# Mutating a minibinder against a DUF2147 domain-containing protein

The target is a DUF2147 domain-containing protein from Bacteroidota. Its binding site combines a largely polar strand surface with a hydrophobic loop.

Target sequence: MKYLILISGNLLKSFLAFSMLFLLFSSSEAFSQDANGIVGVWLIQDNDAKVEIFEKAGKYYGKIAWMKYPKDDNGNDKVDDMNPDPKLRSRKKQGLVIMTGFVYNESSKEWVDGTIYDSKSGKTYDGYMKLEDDGSLYMKGYIMGMRFLGRSNIWTRAENE

Starting binder, 63 residues: DKEKQREKFKKEMKKALESYEKGGGDIKDLIKEIEKIGKKYDKYLTFRYKKQVDNFLEELRSQ

Computed backbone of the complex, before any changes:
Amino acid sequence: MKYLILISGNLLKSFLAFSMLFLLFSSSEAFSQDANGIVGVWLIQDNDAKVEIFEKAGKYYGKIAWMKYPKDDNGNDKVDDMNPDPKLRSRKKQGLVIMTGFVYNESSKEWVDGTIYDSKSGKTYDGYMKLEDDGSLYMKGYIMGMRFLGRSNIWTRAENE
Amino acid sequence: DKEKQREKFKKEMKKALESYEKGGGDIKDLIKEIEKIGKKYDKYLTFRYKKQVDNFLEELRSQ
């Protein structure tokens, strides 16, 4: 005596709908995390400052979040005294936005078209960044739009304290 | 347009620097070539790029 077991087509339809919904969620999460991969606090290569990278209106910025030596030799707060604009020279280096306007390029996996301000010299550079496989941040400041005329640094992820 | 001329500027600068490195060249010849390229493209460069050319030349002259 043989029994036929009917398998409901509703289980198959539910499985396909679940798979399509999972693919949509996966795509959205991957895109958002890729672009925001640099957000957070970074210890600069010389270990004397931390930069907080943040997103605003689809662009990426960085501010000096911490300095090992926030005071000058006279006990005063270090200020932006090398800035080419005299009106800006009295502002503190602590909290200064030094990275401006970076945009994520999905094809190259780089944050590009931004600028880097060096408060020690008062000079502004073009810049780009990429995440290394070990989770460190490669960044390069360059001049005259030519990436080979520049200096690269490696920053490591840090806690904000 | 300005973007096309800036790309030509970058190409000429790269060529000048590569020629200097290959030839074991005279830094005075490099300075003259960069001065020439800077003048040729002056009206297409941003203020920041013009200042960067001037600063680069000053650094080379201090060698």
């Amino acid at each position: 005596m043989k029994y036929l077991i009917l398998i409901s087509g509703n289980l198959l339809k539910s499985f396909l709908a679940f798979s399509m919904l999972f693919l949509l969620f996966s795509s959205s999460e991957a895109f958002s995390q890729d672009a925001n991969g640099i957000v957070g606090v970074w210890l600069i290569q010389d270990n004397d400052a931390k930069v907080e990278i943040f997103e605003k209106a689809g662009k990426y910025y960085g501010k000096i979040a911490w300095m090992k030596y926030p005071k000058d030799d006279n006990g005063n707060d270090k200020v932006d005294d090398m800035n080419p604009d005299p009106k800006l020279r009295s502002r503190k280096k602590q909290g200064l936005v030094i990275m401006t306007g970076f945009v994520y390029n999905e094809s190259s996996k780089e944050w590009v078209d931004g600028t880097i301000y060096d408060s020690k010299s008062g000079k502004t550079y073009d810049g780009y960044m990429k995440l290394e496989d070990d989770g460190s941040l490669y960044m390069k400041g360059y001049i005259m739009g030519m990436r080979f005329l520049g200096r690269s640094n490696i920053w490591t992820r840090a806690e904000n304290e | 347009d300005k973007e096309k001329q800036r790309e030509k500027f970058k190409k000429e600068m790269k060529k000048a620097l590569e020629s200097y490195e290959k030839g074991g060249g005279d830094i005075k010849d490099l300075i003259k070539e960069i001065e020439k390229i800077g003048k040729k493209y002056d009206k297409y460069l941003t203020f920041r790029y013009k200042k960067q050319v001037d600063n680069f030349l000053e650094e080379l002259r201090s060698q």

The target's strands contribute T115, K123, T124, Y125, D126 and Y142, and its loop contributes I143, M144, G145, M146, F148 and L149. Binder helix 1 lies against the loop, while helix 3 reaches both loop and strands. All structures and binding effects described here are computed, and none has been measured in the laboratory. Each round mutates the current lead, initially the starting binder, and is compared with it.

## Round 1: M13F, R48T, Y49F

In helix 1, M13 touches target M144 and M146. In helix 3, R48 meets target T124 and forms a salt bridge with D126, while Y49 rests against target M144 and hydrogen-bonds to D126 and the G145 backbone. Predicted affinity is much lower, and the variant cannot be placed reliably. Losing the polar links to D126 may contribute.

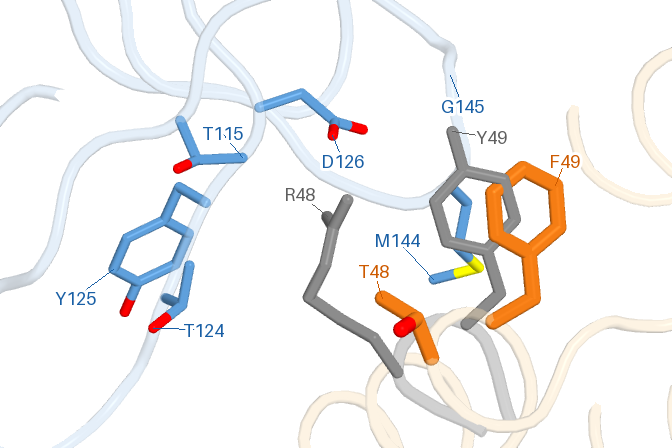
Y49F and R48T near target T124, D126 and G145, with old side chains gray, new ones orange and target residues blue. These views use one predicted model apiece and draw its polar contacts as dashes; the description keeps to bonds found in a majority of the models.

## Round 2: F9N, M13E, F56R

F9 and M13 in helix 1 and F56 in helix 3 surround target M144. The variant has much lower predicted affinity and an uncertain binding mode. Polar and charged replacements probably strip the hydrophobic cover from that methionine.

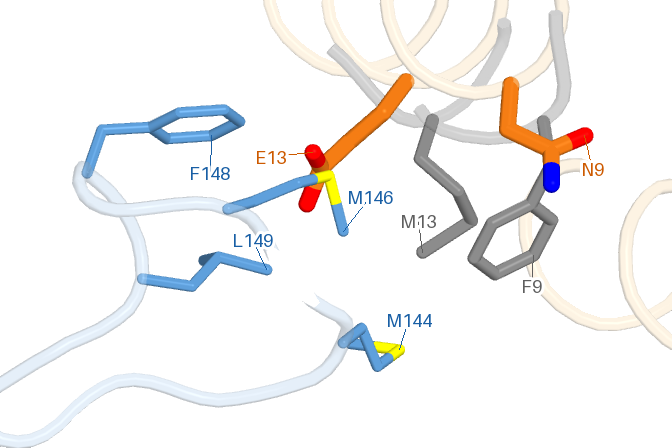
M13E and F9N, overlaid on the earlier pose, near target M144 and M146.

## Round 3: Q52R

Q52 in helix 3 touches target I143 and hydrogen-bonds to the backbones of T124 and M144. This mutation alone leaves predicted affinity much lower, with no dependable placement. Glutamine both donates and accepts hydrogen bonds, so it likely links strand and loop in a way that the longer, donor-only arginine cannot.

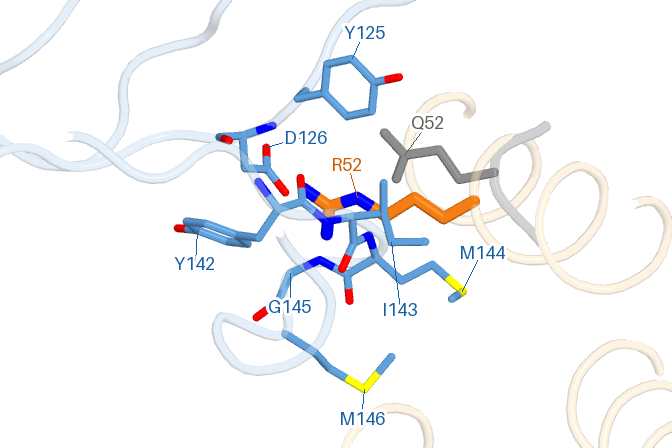
Q52R, overlaid on the earlier pose, near target Y125, I143 and M144.

## Round 4: N55Q

N55 in helix 3 only grazes target K123. With glutamine, predicted affinity is lower. The longer side chain now rests against K123, so the contacts do not explain the loss.

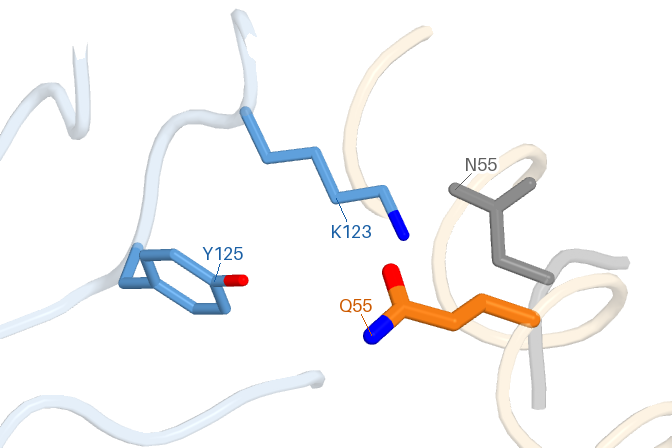
N55Q beside target K123 and Y125.

## Round 5: K10R, R48Y, V53I

K10 in helix 1 lies against target G145 and M146. In helix 3, R48 pairs with target D126 and V53 touches target M144. Predicted affinity is much lower, and no trustworthy complex emerges. Removal of the salt bridge is one plausible cause, though the mutations cannot be separated.

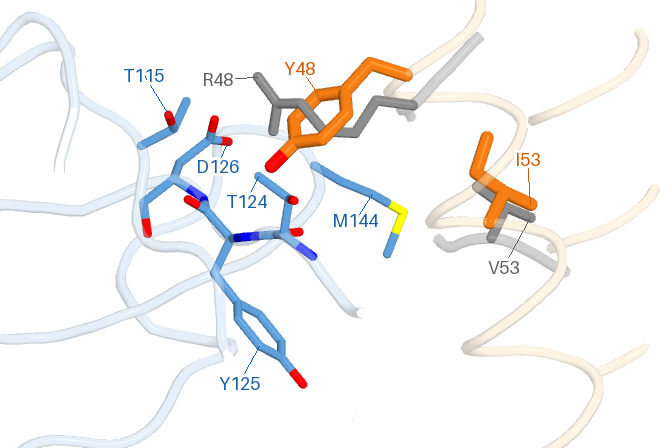
R48Y and V53I near target T124, D126 and M144.

## Round 6: L17K, Y49F, F56Y

L17 in helix 1 contacts target F148 and L149, Y49 bonds to target D126 and G145, and F56 covers target M144 and L149. The result is much lower predicted affinity, with the binder's position unresolved. A charge beside hydrophobic residues and the missing Y49 hydroxyl could both be costly.

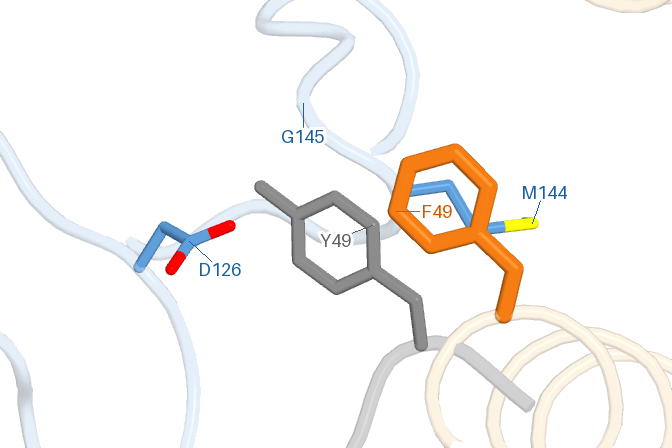
Y49F near target D126, M144 and G145.

## Round 7: K10Q

Binder K10 leans on G145 and M146 in the target loop. Predicted affinity is higher with glutamine, and this variant becomes the current lead. Q10 keeps those contacts and adds a hydrogen bond to the target M144 backbone, which probably helps anchor helix 1.

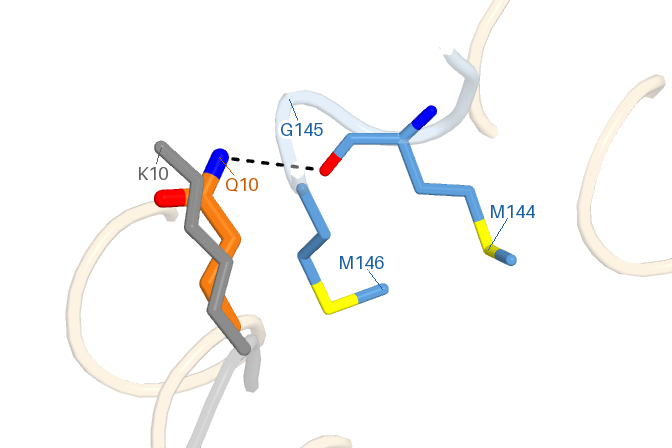
K10Q beside target M144, G145 and M146.

## Round 8: Q10K, G23N, K51E

Binder Q10 bonds to the target M144 backbone, whereas G23 in helix 1 and K51 in helix 3 make no lasting target contact. Together the mutations give much lower predicted affinity. The binder shifts, K10 touches only target G145, and N23 and E51 stay off the interface. Given round 7, the reversion likely accounts for some of the loss.

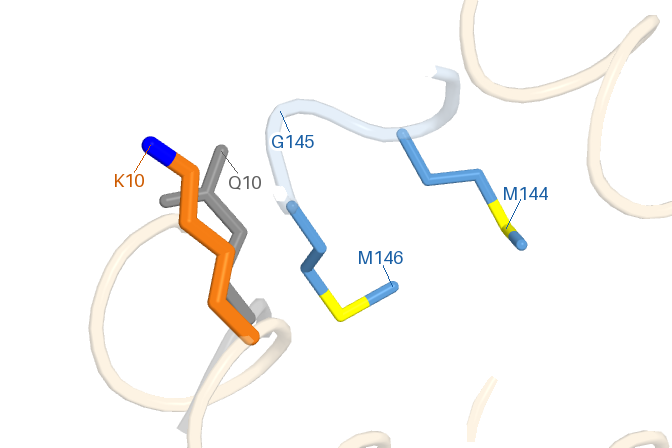
Q10K beside target M144, G145 and M146.

## Round 9: Y49L

Binder Y49 contacts target M144 and hydrogen-bonds to D126 and the G145 backbone. Leucine makes predicted affinity much lower. L49 retains only the M144 contact, the binder moves, and its F9 and Q10 lose packing against the loop. Tyrosine's reach and hydroxyl appear to help set the binding orientation.

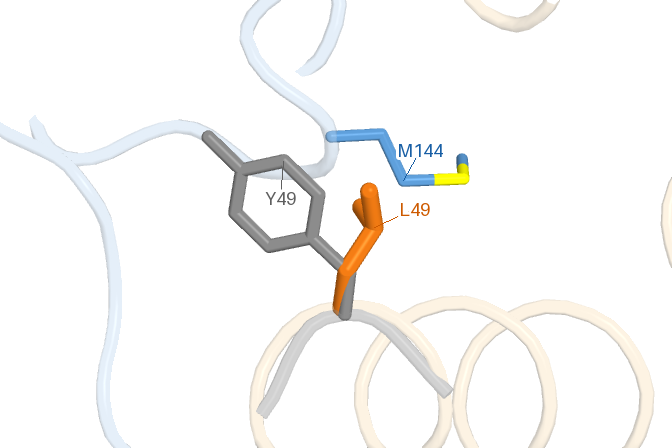
Y49L near target M144, with the old binder overlaid on the new pose.

## Round 10: R48Q

Binder R48 touches target T124 and pairs with D126. Predicted affinity is lower after the change. Q48 hydrogen-bonds to D126, while binder Y49 loses its own bond to that residue. A neutral amide seems an incomplete substitute for a positive charge facing aspartate.

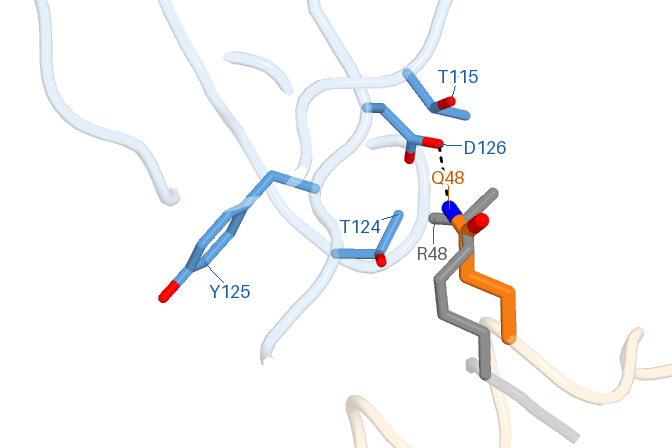
R48Q near target T115, T124 and D126.

## Round 11: V53L, N55H, E59D

Along helix 3, V53 touches target M144, N55 brushes target K123, and E59 has no persistent partner. The combination has higher predicted affinity and becomes the current lead, retaining K10Q.

L53 stays against M144, H55 lies against K123, and D59 forms a salt bridge with that lysine. Binder F56 gains target I143, and R48 trades target T124 for T115. Binder M13 loses target M144, and Y49 loses its bond to target D126. Engaging K123 and fitting more closely around M144 may both help, but no mutation is isolated.

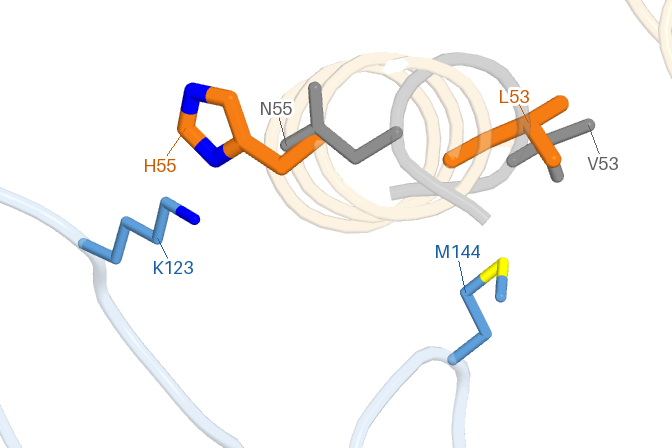
V53L and N55H near target K123 and M144.

## Round 12: K14E, L53H, F56Y

K14 in helix 1 touches target F148, L53 meets target M144, and F56 spans target I143, M144 and L149. Predicted affinity is much lower. The replacements keep these contacts, except that Y56 loses I143. Added polarity against the hydrophobic loop is a likely penalty.

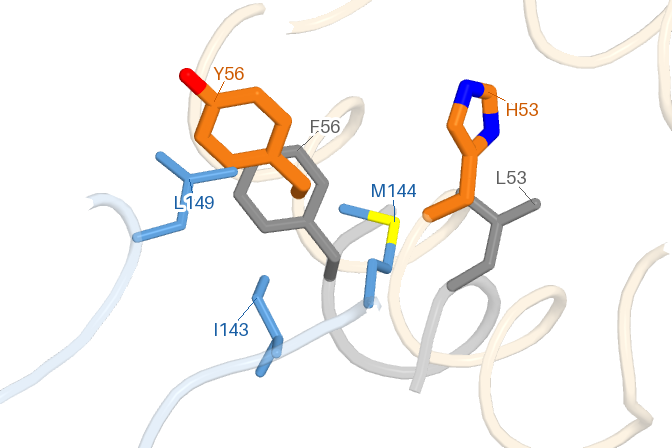
F56Y and L53H near target I143, M144 and L149.

## Round 13: Q10N

Binder Q10 bonds to the target M144 backbone and touches M146. Shortening it by one methylene gives much lower predicted affinity. N10 keeps M146 but loses the hydrogen bond, the binder shifts, and its L17 leaves target F148. The amide apparently needs glutamine's length to reach the backbone.

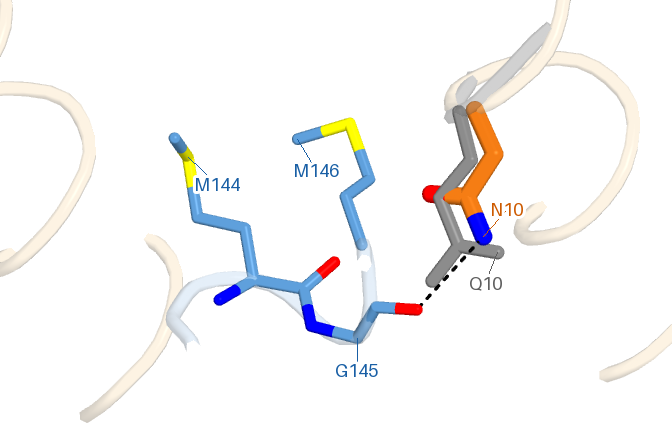
Q10N near target M144, G145 and M146, with the old binder overlaid on the new pose.

## Round 14: M13I, L17F, L53V

Binder M13 contacts target M146, L17 meets target F148 and L149, and L53 touches target M144. Here predicted affinity is much lower. Every partner is retained, so the contacts offer no explanation. Side-chain shape may matter even among hydrophobic residues.

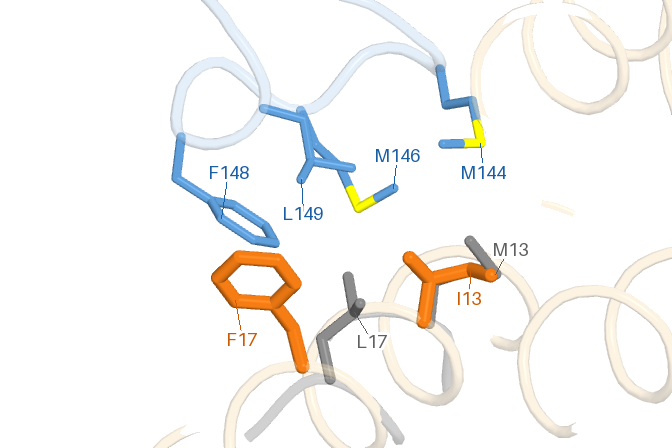
L17F and M13I near target M146, F148 and L149.

## Round 15: D1S

D1, in the binder's N-terminal loop, has no stable contact with the target. Predicted affinity is essentially unchanged, and the current lead stays. S1 also lacks a partner, which probably explains the indifference.

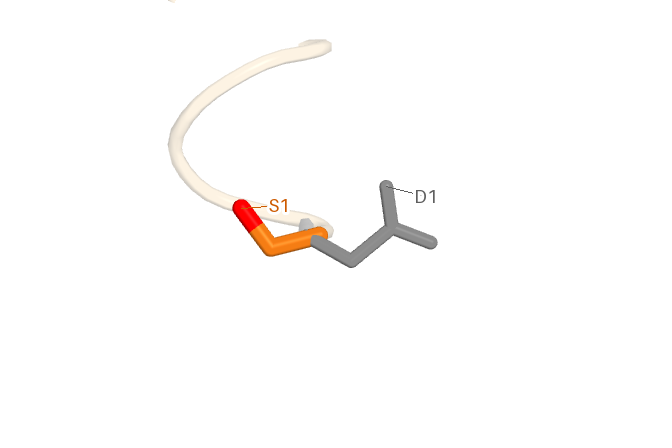
D1S, with the old binder overlaid on the new pose and no target residue close enough to draw.

## Round 16: L53W

Binder L53 sits against target M144. With tryptophan, predicted affinity is lower. W53 still touches M144, and helix 1 gains some loop contacts, but Q10 loses its backbone hydrogen bond and L17 loses target L149. The bulky ring probably disturbs how the loop sits between the helices.

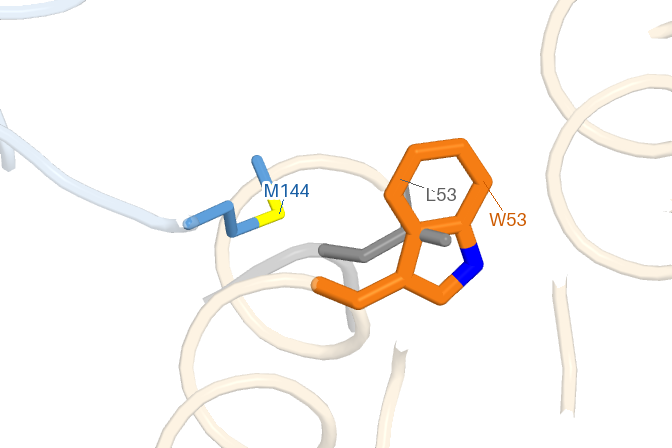
L53W near target M144, with the old binder overlaid on the new pose.

## Round 17: K14R, L53A, D59R

Binder K14, L53 and D59 engage target F148, M144 and K123, respectively. The variant's predicted affinity is lower. R14 keeps F148, A53 scarcely reaches M144, and neither R59 nor binder H55 holds K123. Reduced packing and the lost salt bridge are both plausible causes.

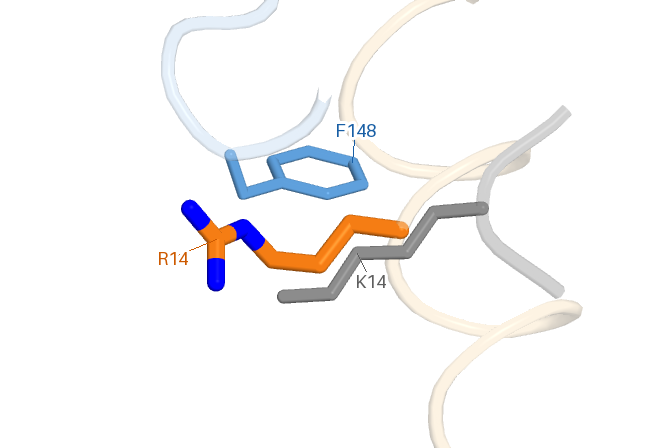
K14R beside target F148.

## Final design: K10Q, V53L, N55H, E59D

The best design comes from round 11. Its predicted affinity is much higher than that of the starting binder, and its interface is modelled with confidence.

Final sequence: DKEKQREKFQKEMKKALESYEKGGGDIKDLIKEIEKIGKKYDKYLTFRYKKQLDHFLEDLRSQ

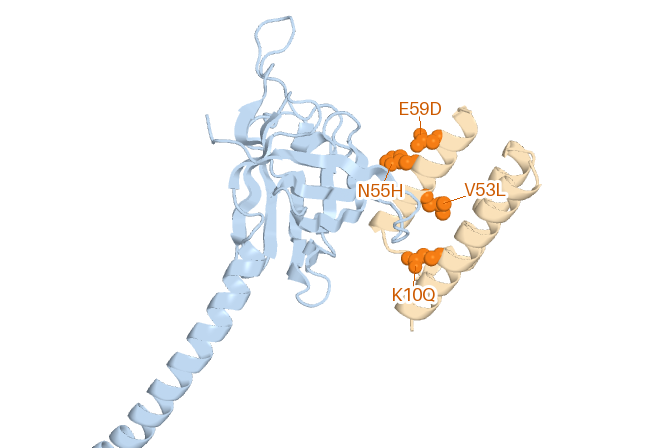
The final complex, with the target pale blue, the binder pale orange and the side chains changed by K10Q, V53L, N55H and E59D as orange spheres.

## What the target wants from a binder

The predictions favor hydrophobic cover for the target loop. Binder F9, Y49, L53 and F56 surround target M144, M13 covers target M146, and L17 meets target F148 and L149. At position 53, leucine is preferred to the larger tryptophan.

They also favor hydrogen bonds to the target backbone from binder Q10, Y49 and Q52, each supported by an isolated mutation. On the strands, binder R48 complements target D126, while H55 and D59 engage target K123, although support for that pair comes only from combined mutations.

The predictions disfavor changing the reach or hydrogen-bonding groups at binder positions 10, 49 and 52, and removing the positive charge at 48. Combined mutations also argue against placing polar or charged side chains in the hydrophobic cover.